The target was a DUF7344 domain-containing protein from Halobacteria, possibly a single domain of it. Its site was a largely helical surface, with a hydrophobic patch bordered by charged side chains.

Target sequence: MVALKTVFELLENERRRYALYYLYERDGPVPIEDVVETVERWETDGDGRVLDDGSFEEIALELQHRHLPRSAEVEFVQYDPSQNVVQINGSPPEFDAFVTIAKLLESPDD

Starting design, a minibinder of 68 residues: MKKEIKEQLERIFKKYLGDNYELVEEYAEKFFKIAENYLEKNISDPEEREKAQKKMLANLKELAKKLQ

The binder's second helix laid Tyr27, Phe31 and Ile34 across the patch, which included target Leu4, Phe8, Phe98, Ile101 and Leu105. Its first helix reached target Leu4, Ala97, Phe98 and Ile101, and its third met target Leu104 and Leu105. All structures and outcomes came from predicting and comparing interfaces, and none was measured. Each step modified the running best and was compared with it.

Step 1 put methionine in place of Phe31, leucine in place of Phe32, alanine in place of Asn59 and isoleucine in place of Leu63. Phe31 had touched target Phe8, Phe98, Ile101, Ala102 and Leu105, Asn59 and Leu63 had met target Leu104, and Phe32 had no lasting contact. The changes were predicted to destabilize the complex greatly and were dropped. Met31 missed target Phe98, Ala59 retained Leu104, and Ile63 only grazed the target, suggesting looser hydrophobic packing.

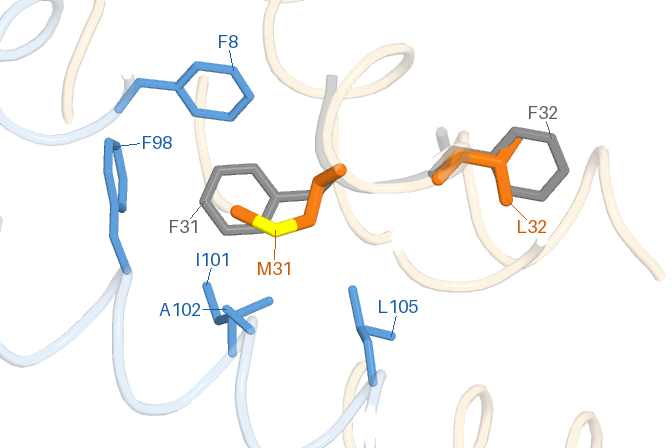
Methionine in place of Phe31 and leucine in place of Phe32, with old side chains gray, new ones orange, and target Phe8, Phe98, Ile101, Ala102 and Leu105 blue. Dashes in these pictures mark polar contacts in a single prediction; the description keeps to bonds found in a majority of the models.

Step 2 placed phenylalanine in place of Glu4, which lay outside the interface, and aspartate in place of Asn59, which rested against target Leu104. The pair was predicted to destabilize the complex, so the starting design stayed. Contacts at both positions were unchanged and did not explain the loss.

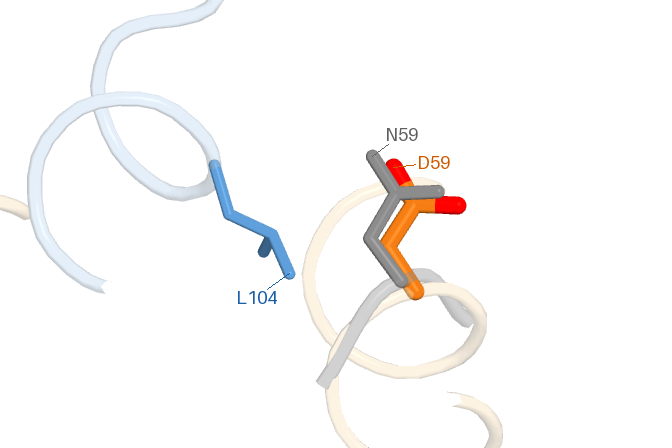
Aspartate in place of Asn59, beside target Leu104.

Step 3 introduced tyrosine in place of Lys3, phenylalanine in place of Tyr16, glutamine in place of Met56 and phenylalanine in place of Leu63. Lys3 had no regular partner, while the others touched target Ala97, Leu105 and Leu104, respectively. Predicted to stabilize the complex, this set became the running best. Tyr3 stayed free and Phe16 kept target Ala97. Gln56 added a hydrogen bond to the backbone of target Leu105, and Phe63 spread over target Thr100, Ile101 and Leu104. The added bond and broader packing plausibly helped, though neither was tested alone.

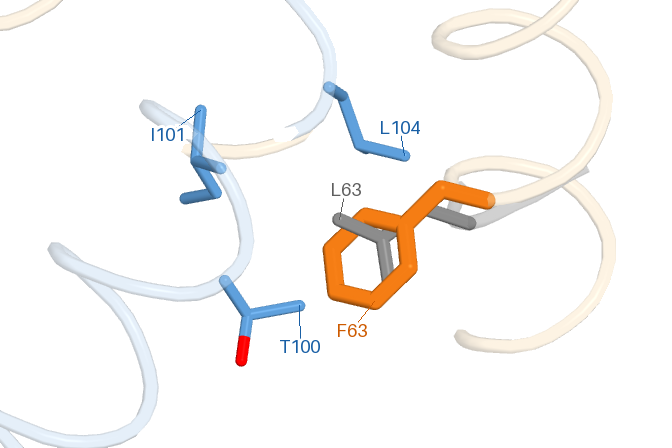
Phenylalanine in place of Leu63, with target Thr100, Ile101 and Leu104.

In step 4, lysine stood in place of Tyr38 and tyrosine in place of Leu60, which had contacted target Glu106 and Leu105, respectively. The prediction was a large destabilization of the complex. Lys38 formed a salt bridge with target Glu106 and hydrogen bonds to its backbone and to target Tyr18, while Tyr60 met target Leu104 and Leu105. However, binder Lys41, Gln56 and Asn59 lost packing contacts, perhaps because the bulkier Tyr60 shifted the fit.

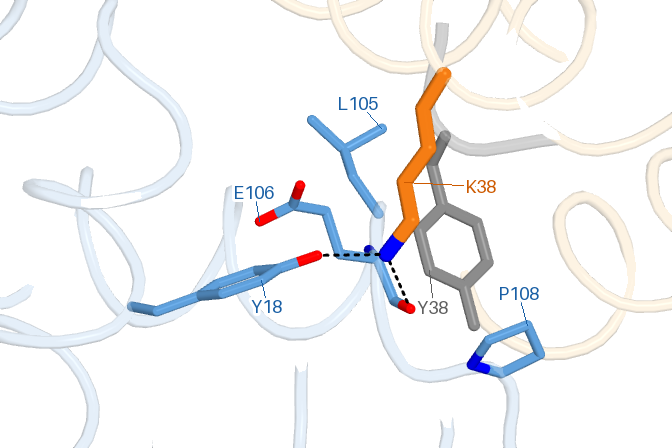
Lysine in place of Tyr38, with target Tyr18, Leu105, Glu106 and Pro108.

Step 5 tried serine in place of Phe31, at the center of the patch, and methionine in place of Ile43, a loop residue without a steady target partner. These changes were predicted to destabilize the complex severely. The binder could no longer be placed reliably, probably because a small polar side chain could not cover the surface the ring had buried.

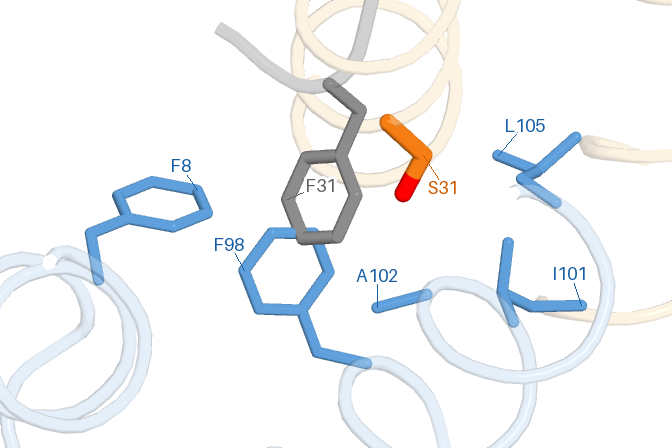
Serine in place of Phe31, with target Phe8, Phe98, Ile101 and Leu105.

Step 6 combined histidine in place of Phe13, glutamine in place of Tyr27 and phenylalanine in place of Leu60. Phe13 had touched target Phe98 and Ile101, and Leu60 target Leu105. Tyr27 had lain against target Leu4, Phe8 and Phe98 and hydrogen-bonded to the backbone of target Lys5. The complex was predicted to be strongly destabilized. No dependable arrangement emerged, possibly because two aromatic contacts with the patch gave way to more polar side chains.

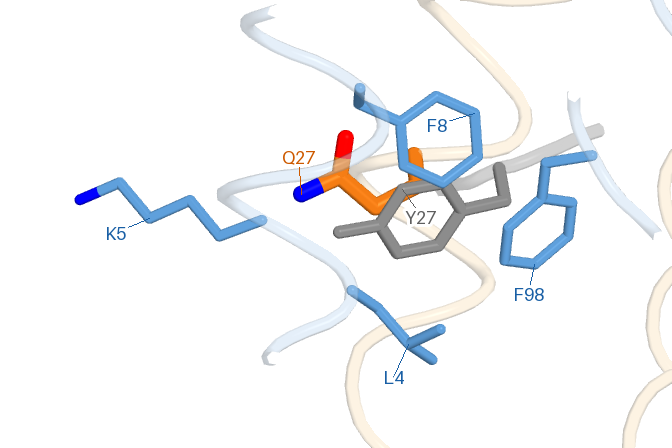
Glutamine in place of Tyr27, with target Leu4, Lys5, Phe8 and Phe98.

Step 7 put lysine in place of Tyr3 and valine in place of Gln8, both outside the interface, with tyrosine in place of Phe16 and histidine in place of Asn42. Phe16 had touched target Ala97, and Asn42 had brushed target Gly46 and Asp47. Predicted stability was essentially unchanged, and the running best was retained. Tyr16 kept its predecessor's contact, and His42 hydrogen-bonded to target Glu14 and Tyr18. Since positions 3 and 16 reverted without evident cost, the gain in step 3 more likely arose at 56 or 63.

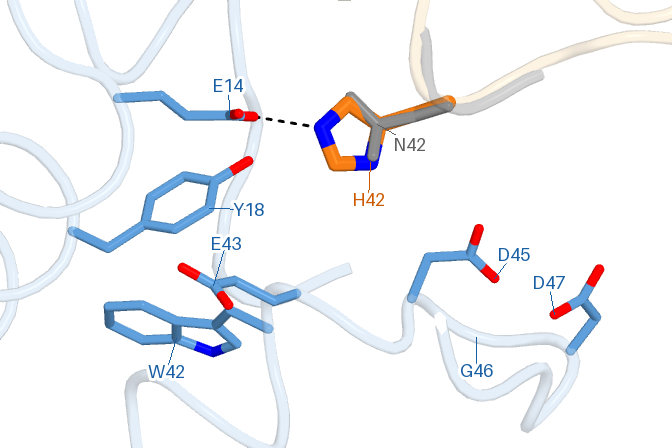
Histidine in place of Asn42, with target Glu14, Tyr18, Gly46 and Asp47.

Step 8 used leucine in place of both Lys30 and Asn59, and aspartate in place of Leu60. The old residues had met target Phe8, Leu104 and Leu105, respectively. Together the changes were predicted to destabilize the complex greatly, leaving the binder's position uncertain. Burying the charge of Asp60 against a target leucine was one likely cost.

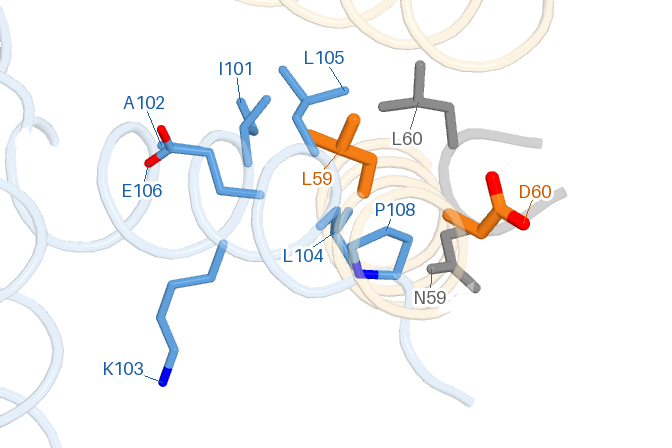
Aspartate in place of Leu60 and leucine in place of Asn59, overlaid on the earlier design's pose near target Leu104 and Leu105.

Step 9 set proline in place of Lys30, which touched target Phe8, and tyrosine in place of the central Phe31. A sharp loss of stability was predicted. Tyr31 preserved the ring's contacts and added a hydrogen bond to the backbone of target Phe98, but Pro30 made no lasting contact, and binder Tyr27, Ile34 and Lys41 each lost packing. Proline lacks a backbone amide hydrogen and may have distorted the second helix, which carried all these residues.

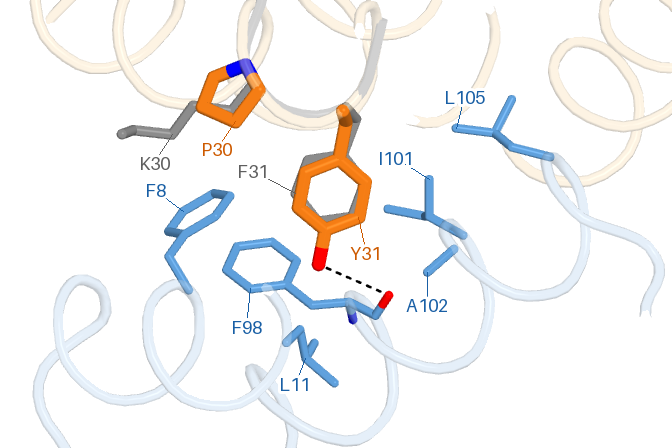
Tyrosine in place of Phe31 and proline in place of Lys30, with target Phe8, Phe98 and Ile101.

Step 10 brought alanine in place of Leu9, tryptophan in place of Phe13 and arginine in place of Lys55. Phe13 had sat against target Phe98 and Ile101, whereas Leu9 only skimmed target Ile101 and Leu105, as Lys55 did target Asp110. The set was predicted to destabilize the complex severely, and no trustworthy contacts could be read. Shrinking one first-helix side chain while enlarging its neighbor may have spoiled their fit.

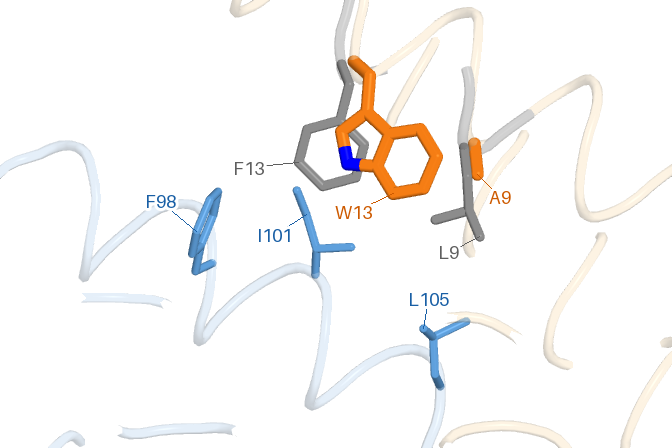
Tryptophan in place of Phe13 and alanine in place of Leu9, overlaid on the earlier design's pose near target Phe98, Ile101 and Leu105.

In step 11, isoleucine went in place of Tyr27, which bridged target Leu4, Lys5, Phe8 and Phe98, and glutamine in place of Asn42, which lightly touched target Gly46 and Asp47. The pair was predicted to destabilize the complex strongly. Ile27 reached only target Phe98, Gln42 grazed target Asp45, and binder Lys41 lost its packing against target Glu14. Isoleucine probably lacked both the reach and the hydroxyl needed to engage the target's amino-terminal helix.

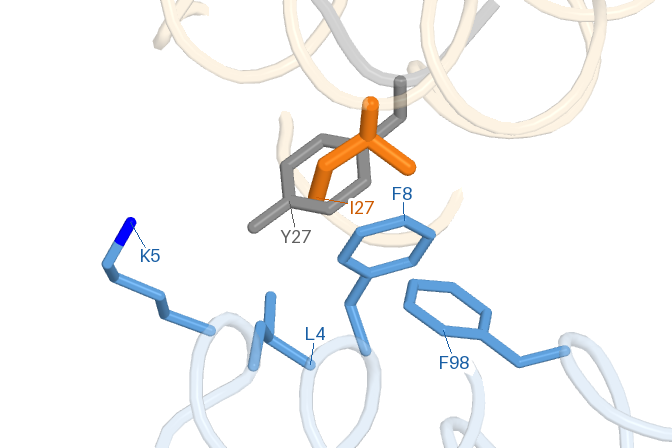
Isoleucine in place of Tyr27, with target Leu4, Lys5, Phe8 and Phe98.

Step 12 paired tyrosine in place of Phe13, the partner of target Phe98 and Ile101, with histidine in place of Asn42, near target Gly46 and Asp47. The complex was predicted to be much less stable. Tyr13 kept both partners and His42 met target Gly46, while binder Lys41 no longer lay against target Glu14. Because His42 had been tolerated in step 7, the likelier cause was the tyrosine hydroxyl in a nonpolar setting.

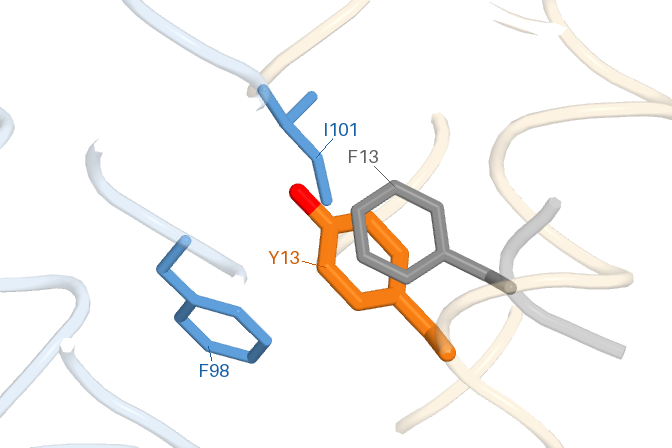
Tyrosine in place of Phe13, with target Phe98 and Ile101.

Step 13 tested tyrosine in place of Phe31, valine in place of Ala35 and serine in place of Phe63. Phe31 had filled the middle of the patch, Ala35 had touched target Leu105, and Phe63 had covered target Thr100, Ile101 and Leu104. The changes were predicted to destabilize the complex greatly, with no well-defined binding mode. A buried hydroxyl at 31, crowding at 35 and lost packing at 63 could each have contributed.

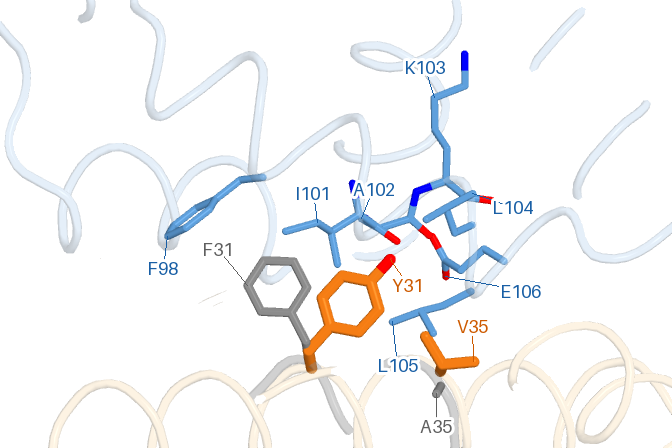
Tyrosine in place of Phe31 and valine in place of Ala35, overlaid on the earlier design's pose near target Phe98, Ala102 and Leu105.

Step 14 put lysine in place of Leu9, arginine in place of Lys55 and glutamate in place of Asn59. Leu9 had brushed target Ile101 and Leu105, Lys55 had just reached target Asp110, and Asn59 had rested on target Leu104. A large destabilization was predicted, and the binder's placement was unresolved. New charges beside the hydrophobic patch offered a plausible reason.

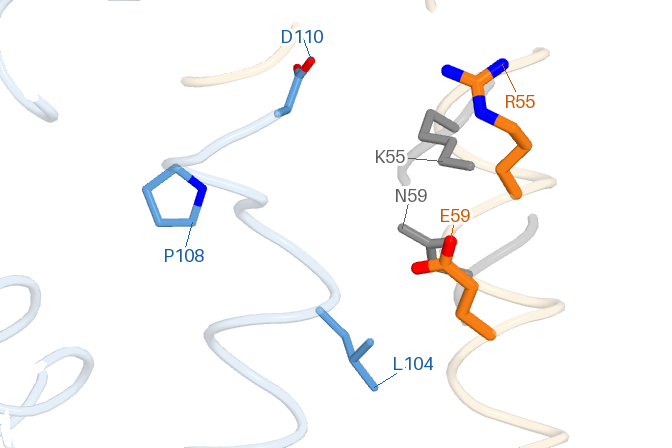
Glutamate in place of Asn59 and arginine in place of Lys55, with target Leu104, Pro108 and Asp110.

Step 15 introduced glycine in place of Tyr27 and asparagine in place of Phe31, whose rings had shared target Phe8 and Phe98 and covered much of the patch. These changes were predicted to destabilize the complex severely. No reliable interface remained, presumably because so much nonpolar surface had been removed.

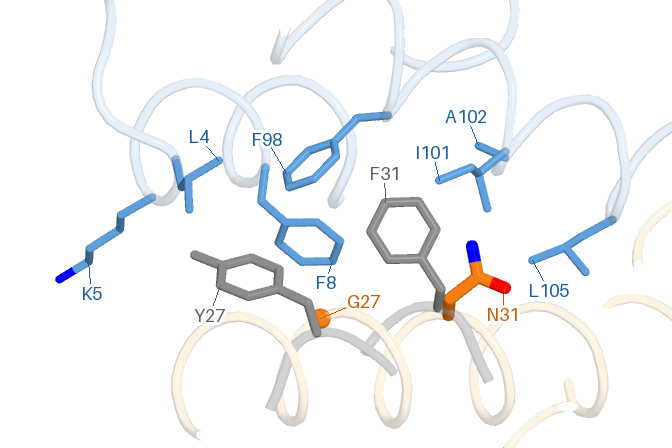
Asparagine in place of Phe31 and glycine in place of Tyr27, overlaid on the earlier design's pose near target Leu4, Phe8, Phe98 and Leu105.

Step 16 used leucine in place of Phe13, isoleucine in place of Leu17 and lysine in place of Arg49. Phe13 had contacted target Phe98 and Ile101, Leu17 had only grazed target Leu4, and Arg49 had no steady partner. The set was predicted to stabilize the complex and became the running best. Leu13 kept both contacts, Ile17 settled against target Leu4, and Lys49 stayed outside the interface. The aliphatic pair may have seated the first helix more snugly, although no change was isolated.

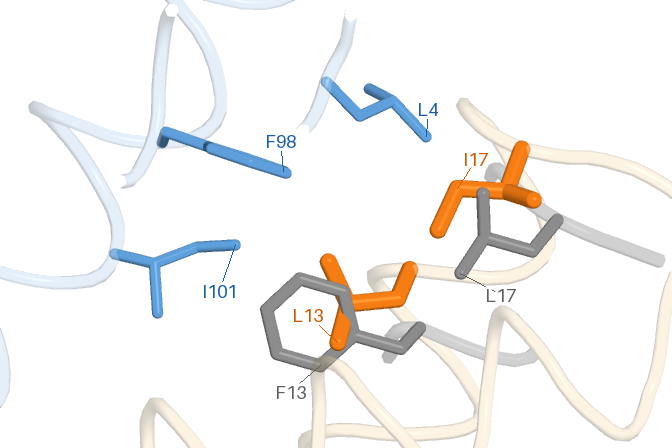
Leucine in place of Phe13 and isoleucine in place of Leu17, with target Leu4, Phe98 and Ile101.

Step 17 combined glutamate in place of Ile34, tyrosine in place of Lys41, tryptophan in place of Asn59 and isoleucine in place of Leu60. Ile34 had touched target Phe8, Arg17 and Glu106, Lys41 had formed a salt bridge with target Glu14, and Asn59 and Leu60 had met target Leu104 and Leu105. The complex was predicted to be greatly destabilized, and its geometry was uncertain. Repulsion between Glu34 and target Glu106, along with the lost salt bridge, may have contributed.

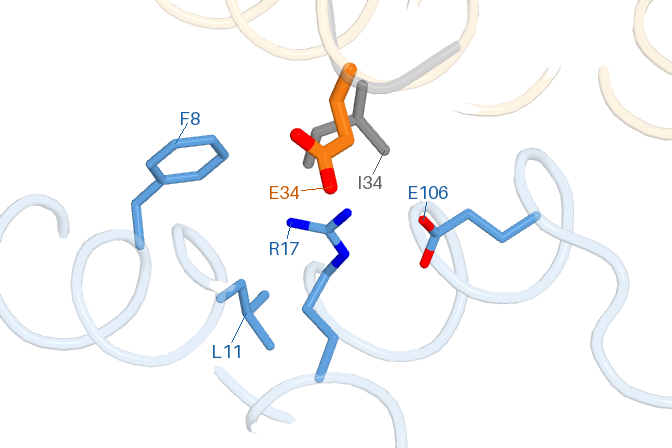
Glutamate in place of Ile34, overlaid on the earlier design's pose near target Phe8, Leu11, Arg17 and Glu106.

Step 18 put glycine in place of Ala35 and histidine in place of Tyr38, which had touched target Leu105 and Glu106, respectively. The pair was predicted to stabilize the complex and was kept. Gly35 only skimmed target Leu105, His38 stayed against target Glu106 and added a hydrogen bond to its backbone, and binder Leu60 moved from target Leu105 to Leu104. The smaller residues may have allowed a better fit. The bond alone was an incomplete explanation, since Lys38 had also made it in step 4.

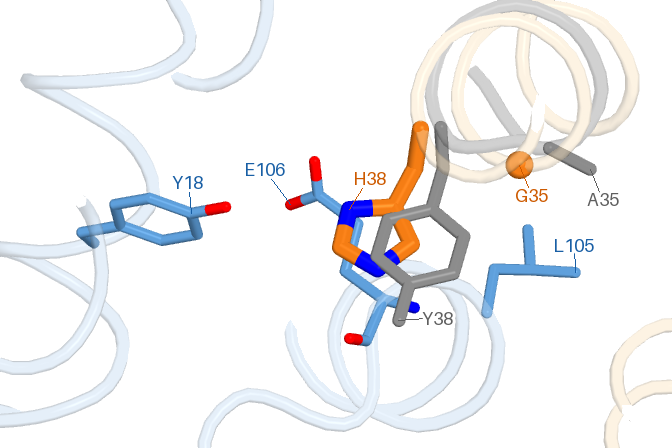
Histidine in place of Tyr38 and glycine in place of Ala35, with target Tyr18, Leu105 and Glu106.

The best design overall carried the changes from steps 3, 16 and 18: Tyr3, Leu13, Phe16, Ile17, Gly35, His38, Lys49, Gln56 and Phe63. Together they were predicted to stabilize the complex greatly relative to the start, and the interface was modelled with confidence.

Final sequence: MKYEIKEQLERILKKFIGDNYELVEEYAEKFFKIGENHLEKNISDPEEKEKAQKKQLANLKEFAKKLQ

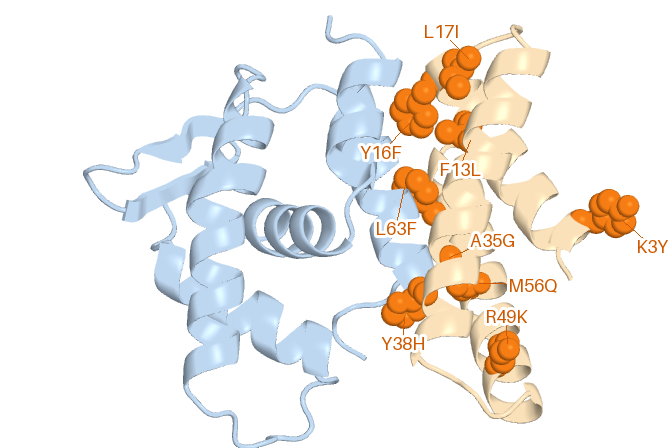
The whole final complex, with the target pale blue, the binder pale orange and side chains that differ from the start as orange spheres.

The predictions favored a binder whose second helix covered the hydrophobic patch with Tyr27, Phe31 and Ile34, the tyrosine also bonding to the backbone of target Lys5. Nonpolar side chains flanked this core, with Leu13 against target Phe98 and Ile101, Ile17 against target Leu4, and Leu60 and Phe63 against target Leu104. At the rim, the favored design combined a very small residue at 35 with polar contacts: His38 and Gln56 bonded to the target backbone at Glu106 and Leu105, and Lys41 and Lys55 paired with target Glu14 and Asp110.

Because changes came in groups, preferences at single positions remained inferences. The predictions disfavored designs that lost the ring at 27 or 31, carried a larger or more polar ring at 13, put proline in the second helix, or placed charges at 9, 34, 59 or 60. Added hydrogen bonds did not rescue designs that lost packing elsewhere.